A tryptophan on one of the target's helices was the most distinctive residue of this site, which also took in a proline-rich loop and several charged side chains. The target was a cupin domain-containing protein from Geodermatophilus, and the binder was a 63-residue minibinder that met it with two helices. All structures were modelled, and every effect on binding was judged from a predicted interface rather than measured.

Target sequence: MGEDPGSPVIVRPGEGARVHGLDMVRKVDAGSFDGRLLVVEGRISPGELLPPHTHTREDECSYVVSGQATFQVGEHVVAAAAGSYVLKPRGVPHAVWNSGTEPARVMEVHVPATFARYYDEVGAILADPAMGETERREALAAHHARYGVTFHWDRVAALAERYGVVPQPPGGPLRRPAPQPRGGTGGSESS

Starting binder: DKELMRRQRKLFKKVLKKQRKRAKEAKRKGLNSEADKAKLLAQPEEDYKELFGQFFKLAEKLQ

Predicted starting complex, target first:
Amino acid sequence: MGEDPGSPVIVRPGEGARVHGLDMVRKVDAGSFDGRLLVVEGRISPGELLPPHTHTREDECSYVVSGQATFQVGEHVVAAAAGSYVLKPRGVPHAVWNSGTEPARVMEVHVPATFARYYDEVGAILADPAMGETERREALAAHHARYGVTFHWDRVAALAERYGVVPQPPGGPLRRPAPQPRGGTGGSESS
Amino acid sequence: DKELMRRQRKLFKKVLKKQRKRAKEAKRKGLNSEADKAKLLAQPEEDYKELFGQFFKLAEKLQ
């Protein structure tokens, strides 16, 4: 069985399509179940806060794969160790942060899969080398509005101060693609 | 990674100072109505847009 032209039957640890521009891996692609389900896996590094926000069309369930993270869902604040499931119904504000010293890996299940395009577009905005700082900020703001995502910016300072964390841009932890090697003086790489 | 977070914390502290100064000024002037509270809620979004722009620049420099 040299090649499987359809959707994969299994996505092993360390496998999955990387979302360009984000530190995020797609484990169950939106196409696998006709837009009904998306599963991604990402990291929340020590000190990071993913700002409180509400989205209206997607239910979300977080599963902590390794490490631990703290979630706010509505008015509940819960510390979630590896193995925990955190239920994030649509229309309920939520945030997540890592007050610890080790990275947390978190799987996110989205129903339906409408956030697949949201993540792809955030990554593209972040990875675009031709985009200036101001243009990037404006594109991200317009992006959230297009996808029905509301951020509760007034809540950030209180959470950040109480838990010793720093807010990160919407769409996940800030990551840039590795720069292209400047190679050609030390050797050549053709592949 | 630790260095990026350290610098982010420094930048974020400046935002927190600005937000606290605005809150104190609003209280001293008696801006406690629901309309005044709505204005205070809208201002943080611009603060964070600016902060995240600084984070993008910082990440480029530390790459």

The binder's first helix lay against the target's Val166 and Glu161, and its second ran past that tryptophan, Trp153. Each mutant below carried edits to the binder and was compared with the template, the best design up to that point.

## Mutant 1: L41K

For L41K, the computed call was improved binding relative to the starting design. The binder's Leu41, on the second helix, had only grazed the target's Asp154, whereas lysine formed a salt bridge with it. A positive charge probably suited this acidic neighbor better than a hydrocarbon did. The mutant became the template.

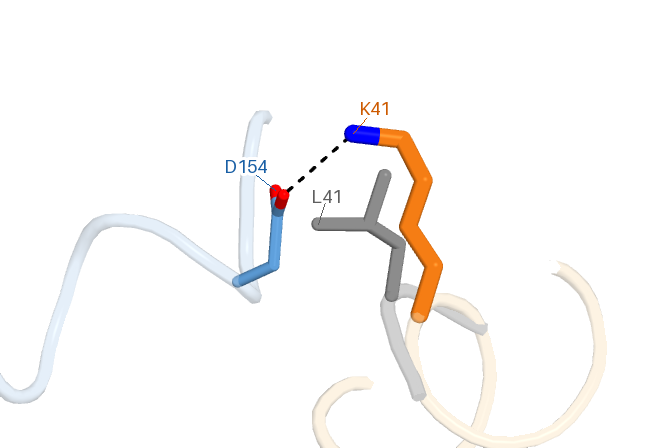
L41K beside the target's Asp154, with the old side chain in gray, the new one in orange and target residues in blue. These views use one predicted model apiece and draw its polar contacts as dashes; the discussion ignores those that don't recur across predictions.

## Mutant 2: Y48E

The Y48E variant looked like a far worse binder than the template in the prediction. Tyr48, on the binder's second helix, had packed against the target's Trp153, Val156 and Pro167; glutamate reached only Trp153. Replacing a broad ring with a charge on this nonpolar patch likely explained the drop. Tyrosine stayed.

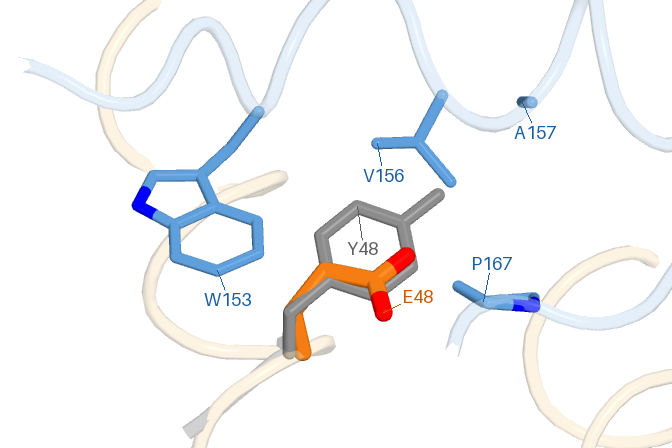
Y48E with the target's Trp153, Val156, Ala157 and Pro167.

## Mutant 3: K49M

With K49M, predicted binding stayed about level with the template. The binder's Lys49 had brushed the target's Arg137 and Ala141, while methionine rested against Arg137 and Trp153. The added nonpolar contact brought no evident gain, and the edit was dropped.

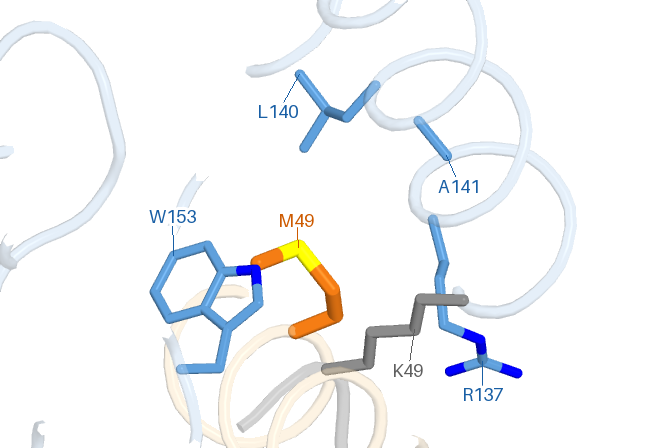
K49M with the target's Arg137, Leu140, Ala141 and Trp153.

## Mutant 4: F56R

The computed call for F56R was essentially unchanged binding. The binder's Phe56, late in the second helix, had packed against the target's Leu126, Arg136, Pro169 and Leu174. Arginine lost Pro169 and gained a salt bridge to Glu133, but placed its charge near Arg136. These effects may have cancelled, and the template stood.

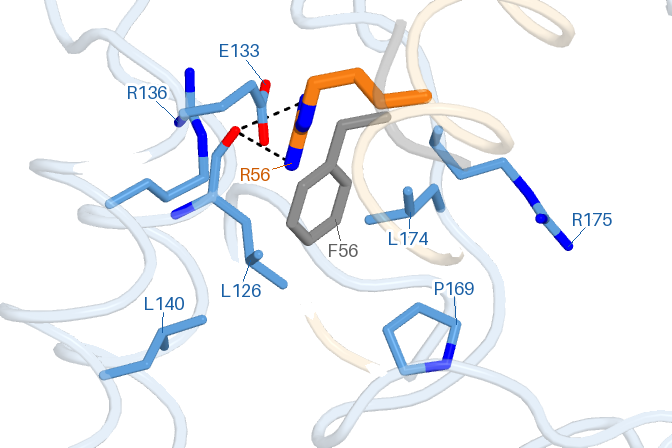
F56R among target residues including Leu126, Glu133, Arg136 and Leu174.

## Mutant 5: P44I+F56R

The P44I+F56R variant was predicted to be a better binder than the template. The binder's Ile44 touched the target's Trp153 and Asp154, as proline had. Arg56 sat against the target's Leu126, Arg136 and Leu174, this time without the salt bridge.

Since F56R alone had made little difference, the gain probably came from P44I or from the pairing. The contacts did not explain it, though isoleucine can donate a backbone hydrogen bond within a helix and proline cannot. Both edits entered the template.

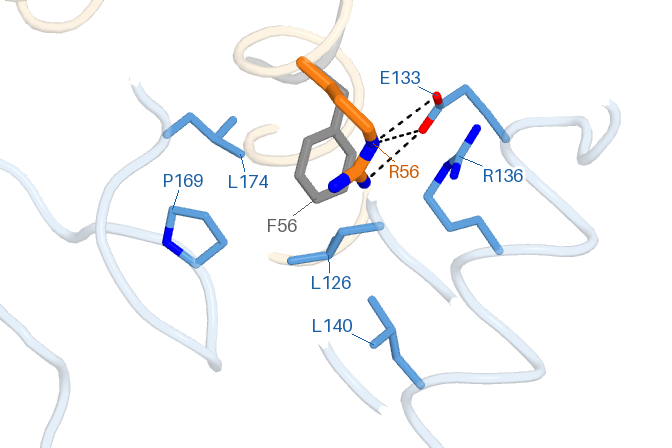
F56R with target residues including Leu126, Arg136, Pro169 and Leu174.

## Mutant 6: L16I+F55Y

With L16I+F55Y, modelled binding held roughly steady. On the binder's first helix, Ile16 kept leucine's contact with the target's Ala157 but lost Glu161. On the second, Tyr55 traded phenylalanine's packing against the target's Val166 for a hydrogen bond to the Pro167 backbone. The separate effects were unknown, and neither edit was kept.

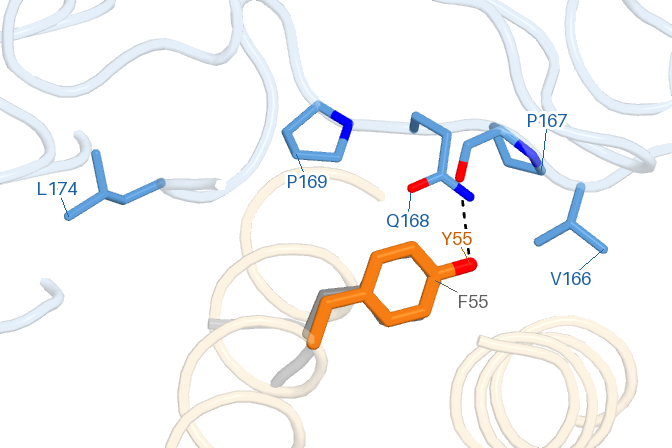
F55Y near the target's Val166, Pro167 and Gln168.

## Mutant 7: G53A

G53A drew a computed call of no real change. The binder's Gly53 had hardly reached the target's Glu133, and alanine's methyl group settled against it. So small a contact with a charged residue probably offered little, and glycine remained.

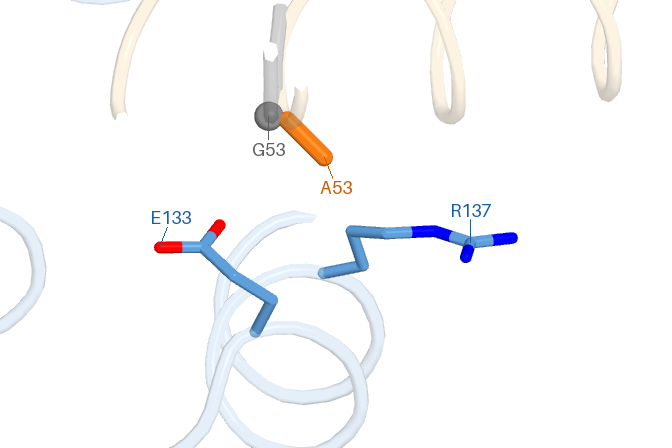
G53A with the target's Glu133 and Arg137.

## Mutant 8: L4F+A59R

The L4F+A59R variant looked neither better nor worse than the template in predicted binding. Near opposite ends of the binder, Leu4 had skimmed the target's Leu174 and Ala59 had lacked a steady partner. Both larger side chains leaned on Leu174, a loop residue that may have been too mobile to reward them. Neither was retained.

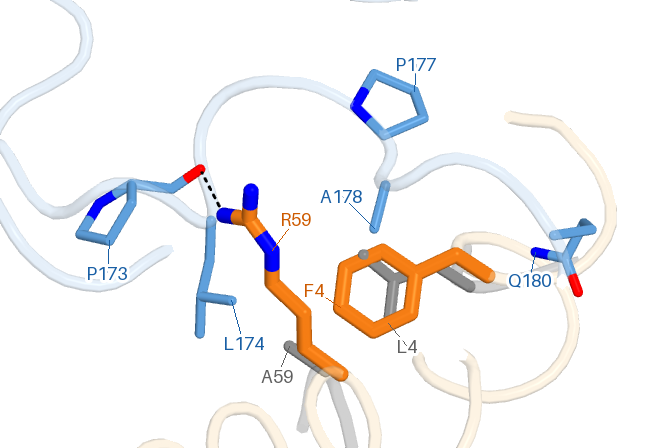
L4F and A59R near the target's Pro173, Leu174 and Pro177.

## Mutant 9: R20K

Under R20K, predicted binding remained about the same. Lysine preserved the salt bridge from Arg20, on the binder's first helix, to the target's Glu161, suggesting that either positive side chain could serve. The template kept arginine.

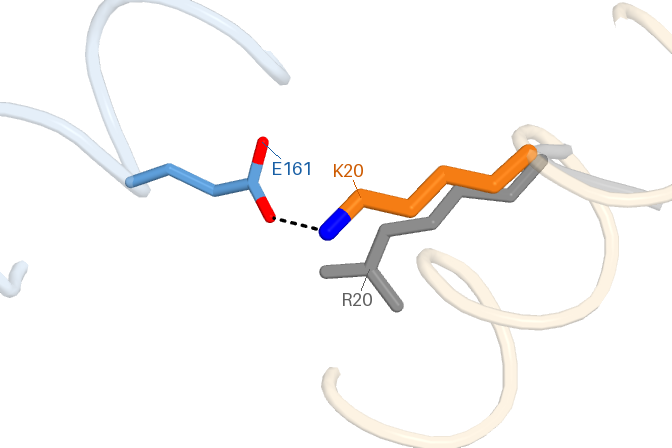
R20K beside the target's Glu161.

## Mutant 10: A59R

For A59R alone, the modelled verdict was little change in binding. Where alanine had made no lasting contact, the binder's Arg59 hydrogen-bonded to the backbone of the target's Leu174 and packed against Leu174 and Arg175. This loop again yielded no clear benefit, and the edit was set aside.

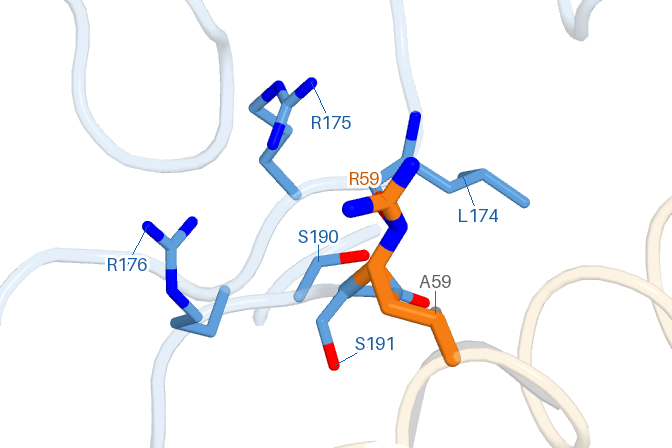
A59R with target residues including Leu174, Arg175 and Arg176.

## Mutant 11: E50D

The E50D variant was predicted to bind about as well as the template. The binder's Glu50 had no stable target partner, while the shorter aspartate formed a salt bridge with the target's Arg137. Competition from water may have limited its value. Glutamate stayed.

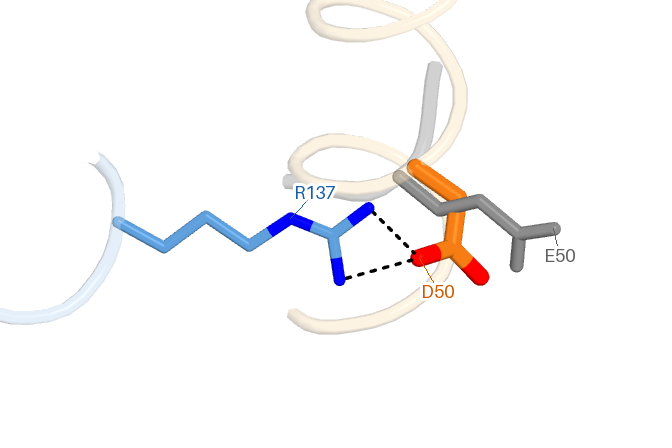
E50D beside the target's Arg137.

## Mutant 12: K2A

With K2A, computed binding scarcely moved. At the start of the binder's first helix, neither lysine nor alanine held a steady contact with the target, which fitted the outcome. The edit was not adopted.

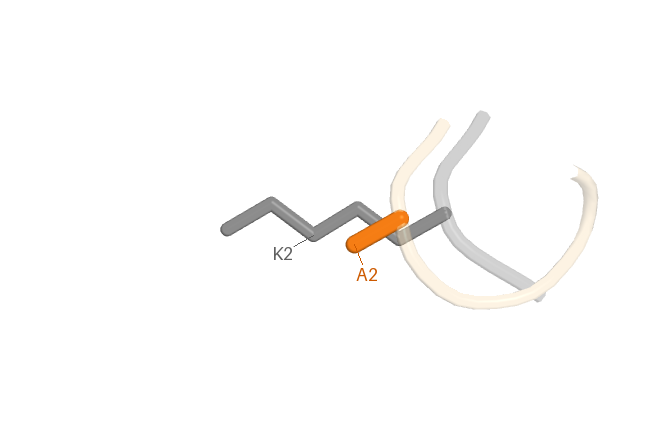
K2A, with no target residue close enough to be drawn.

## Mutant 13: K49M

The computed call for K49M, now alongside the binder's Ile44 and Arg56, was again about even. Lys49 already lay against the target's Arg137, and methionine added Trp153. Extra contact with the tryptophan from this position seemed dispensable, so lysine remained.

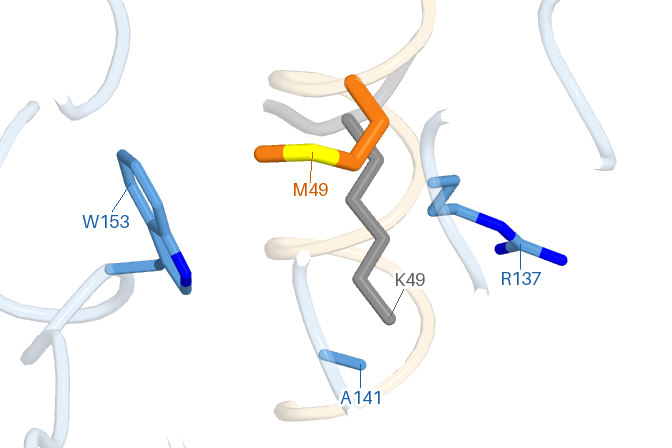
K49M with the target's Arg137, Ala141 and Trp153.

## Mutant 14: L4F+K49M

In the prediction, L4F+K49M looked like much the same binder as the template. The binder's Phe4 made fuller contact with the target's Leu174 than leucine had, and Met49 again reached the target's Trp153 as well as Arg137. The added nonpolar packing gave no apparent advantage, and both edits were dropped.

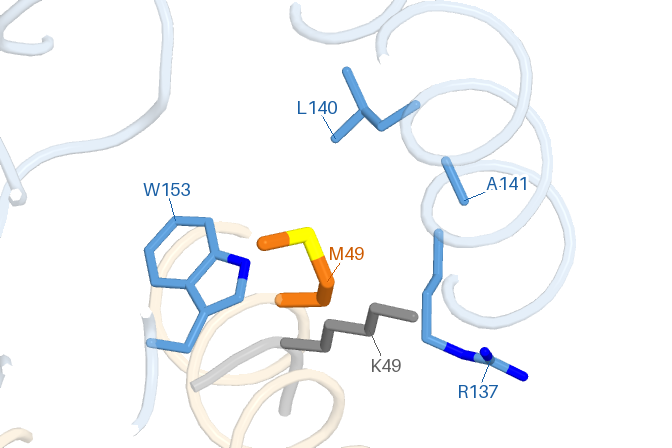
K49M near the target's Arg137, Leu140, Ala141 and Trp153.

## Mutant 15: K49M+A59R

With K49M+A59R, predicted binding persisted near the template's level. The binder's Met49 touched the target's Arg137 and Trp153, while Arg59 gained packing against the target's Leu174 and Arg175. Each edit had been neutral alone, and the pair was not kept either.

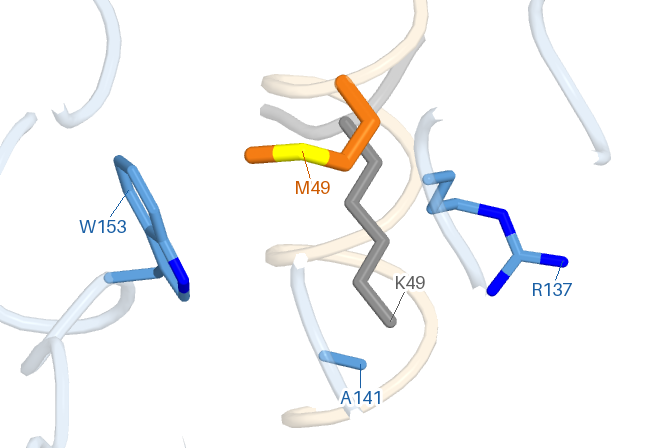
K49M beside the target's Arg137, Ala141 and Trp153.

## Mutant 16: R20L+F55D

For R20L+F55D, the computed call was greatly weakened binding. The mutant could not be placed reliably on the target, so its contacts were unknown. Leucine could not replace the salt bridge from the binder's Arg20 to the target's Glu161, and aspartate put a charge where the binder's Phe55 had met the target's nonpolar Val166. Either or both could have been responsible, and the template stood.

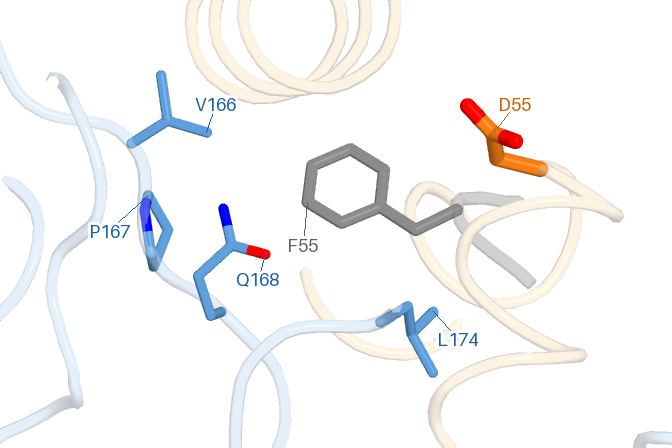
F55D laid onto the earlier design's pose, with the target's Val166, Pro167, Gln168 and Leu174.

## Mutant 17: Q19V+R20M

The Q19V+R20M variant was predicted to be a much poorer binder than the template. The binder's Val19, like glutamine, only grazed the target's Ala157. Met20 brushed the target's Ala157 and Glu161 with no salt bridge, and the binder's Leu16 lost its contact with Glu161. Given the tolerance for R20K, the missing charge was a plausible cause, although R20M was never tried alone. Neither edit was kept.

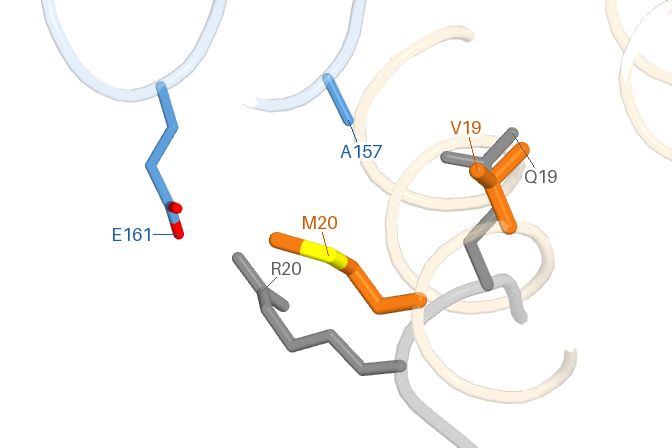
Q19V and R20M with the target's Ala157 and Glu161.

## What the target wanted

The best design was mutant 5, carrying L41K+P44I+F56R. It was predicted to bind better than the starting design, with a confidently modelled interface.

Final binder: DKELMRRQRKLFKKVLKKQRKRAKEAKRKGLNSEADKAKLKAQIEEDYKELFGQFRKLAEKLQ

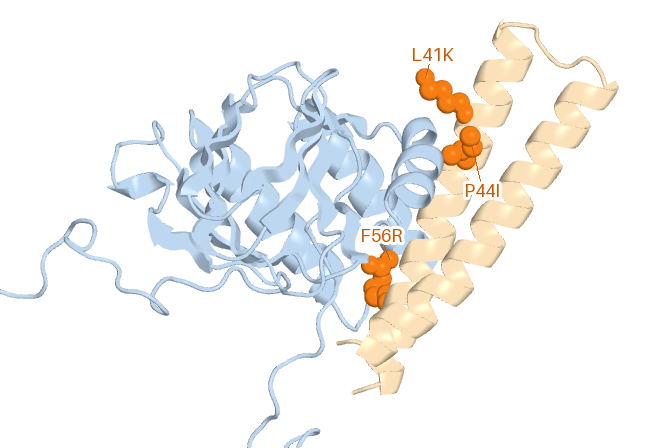
The whole final complex, with the target in pale blue, the binder in pale orange and side chains that differ from the start as orange spheres.

The predictions favored a large nonpolar side chain, here tyrosine, at binder position 48, spanning the target's Trp153, Val156 and Pro167. The binder's Phe52 joined it against the target's Trp153 and proline-rich loop, while the binder's Met5, Phe12 and Phe55 covered the target's Val166. The binder's Gln8 and Arg9 added hydrogen bonds to that loop. Of these supporting positions only 55 was varied, and tyrosine was tolerated there alongside L16I.

Positive charges were favored opposite the target's acids: arginine or lysine at binder position 20 for Glu161, and lysine at 41 for Asp154, although the final model showed the latter pair packing without a salt bridge. Isoleucine at 44 was favored in combination with Arg56.

The predictions argued against glutamate at binder position 48 and, less certainly because the edits came in pairs, against aspartate at 55 or an uncharged residue at 20. Added contacts from binder positions 4, 49, 50, 53 and 59 brought no clear predicted gain.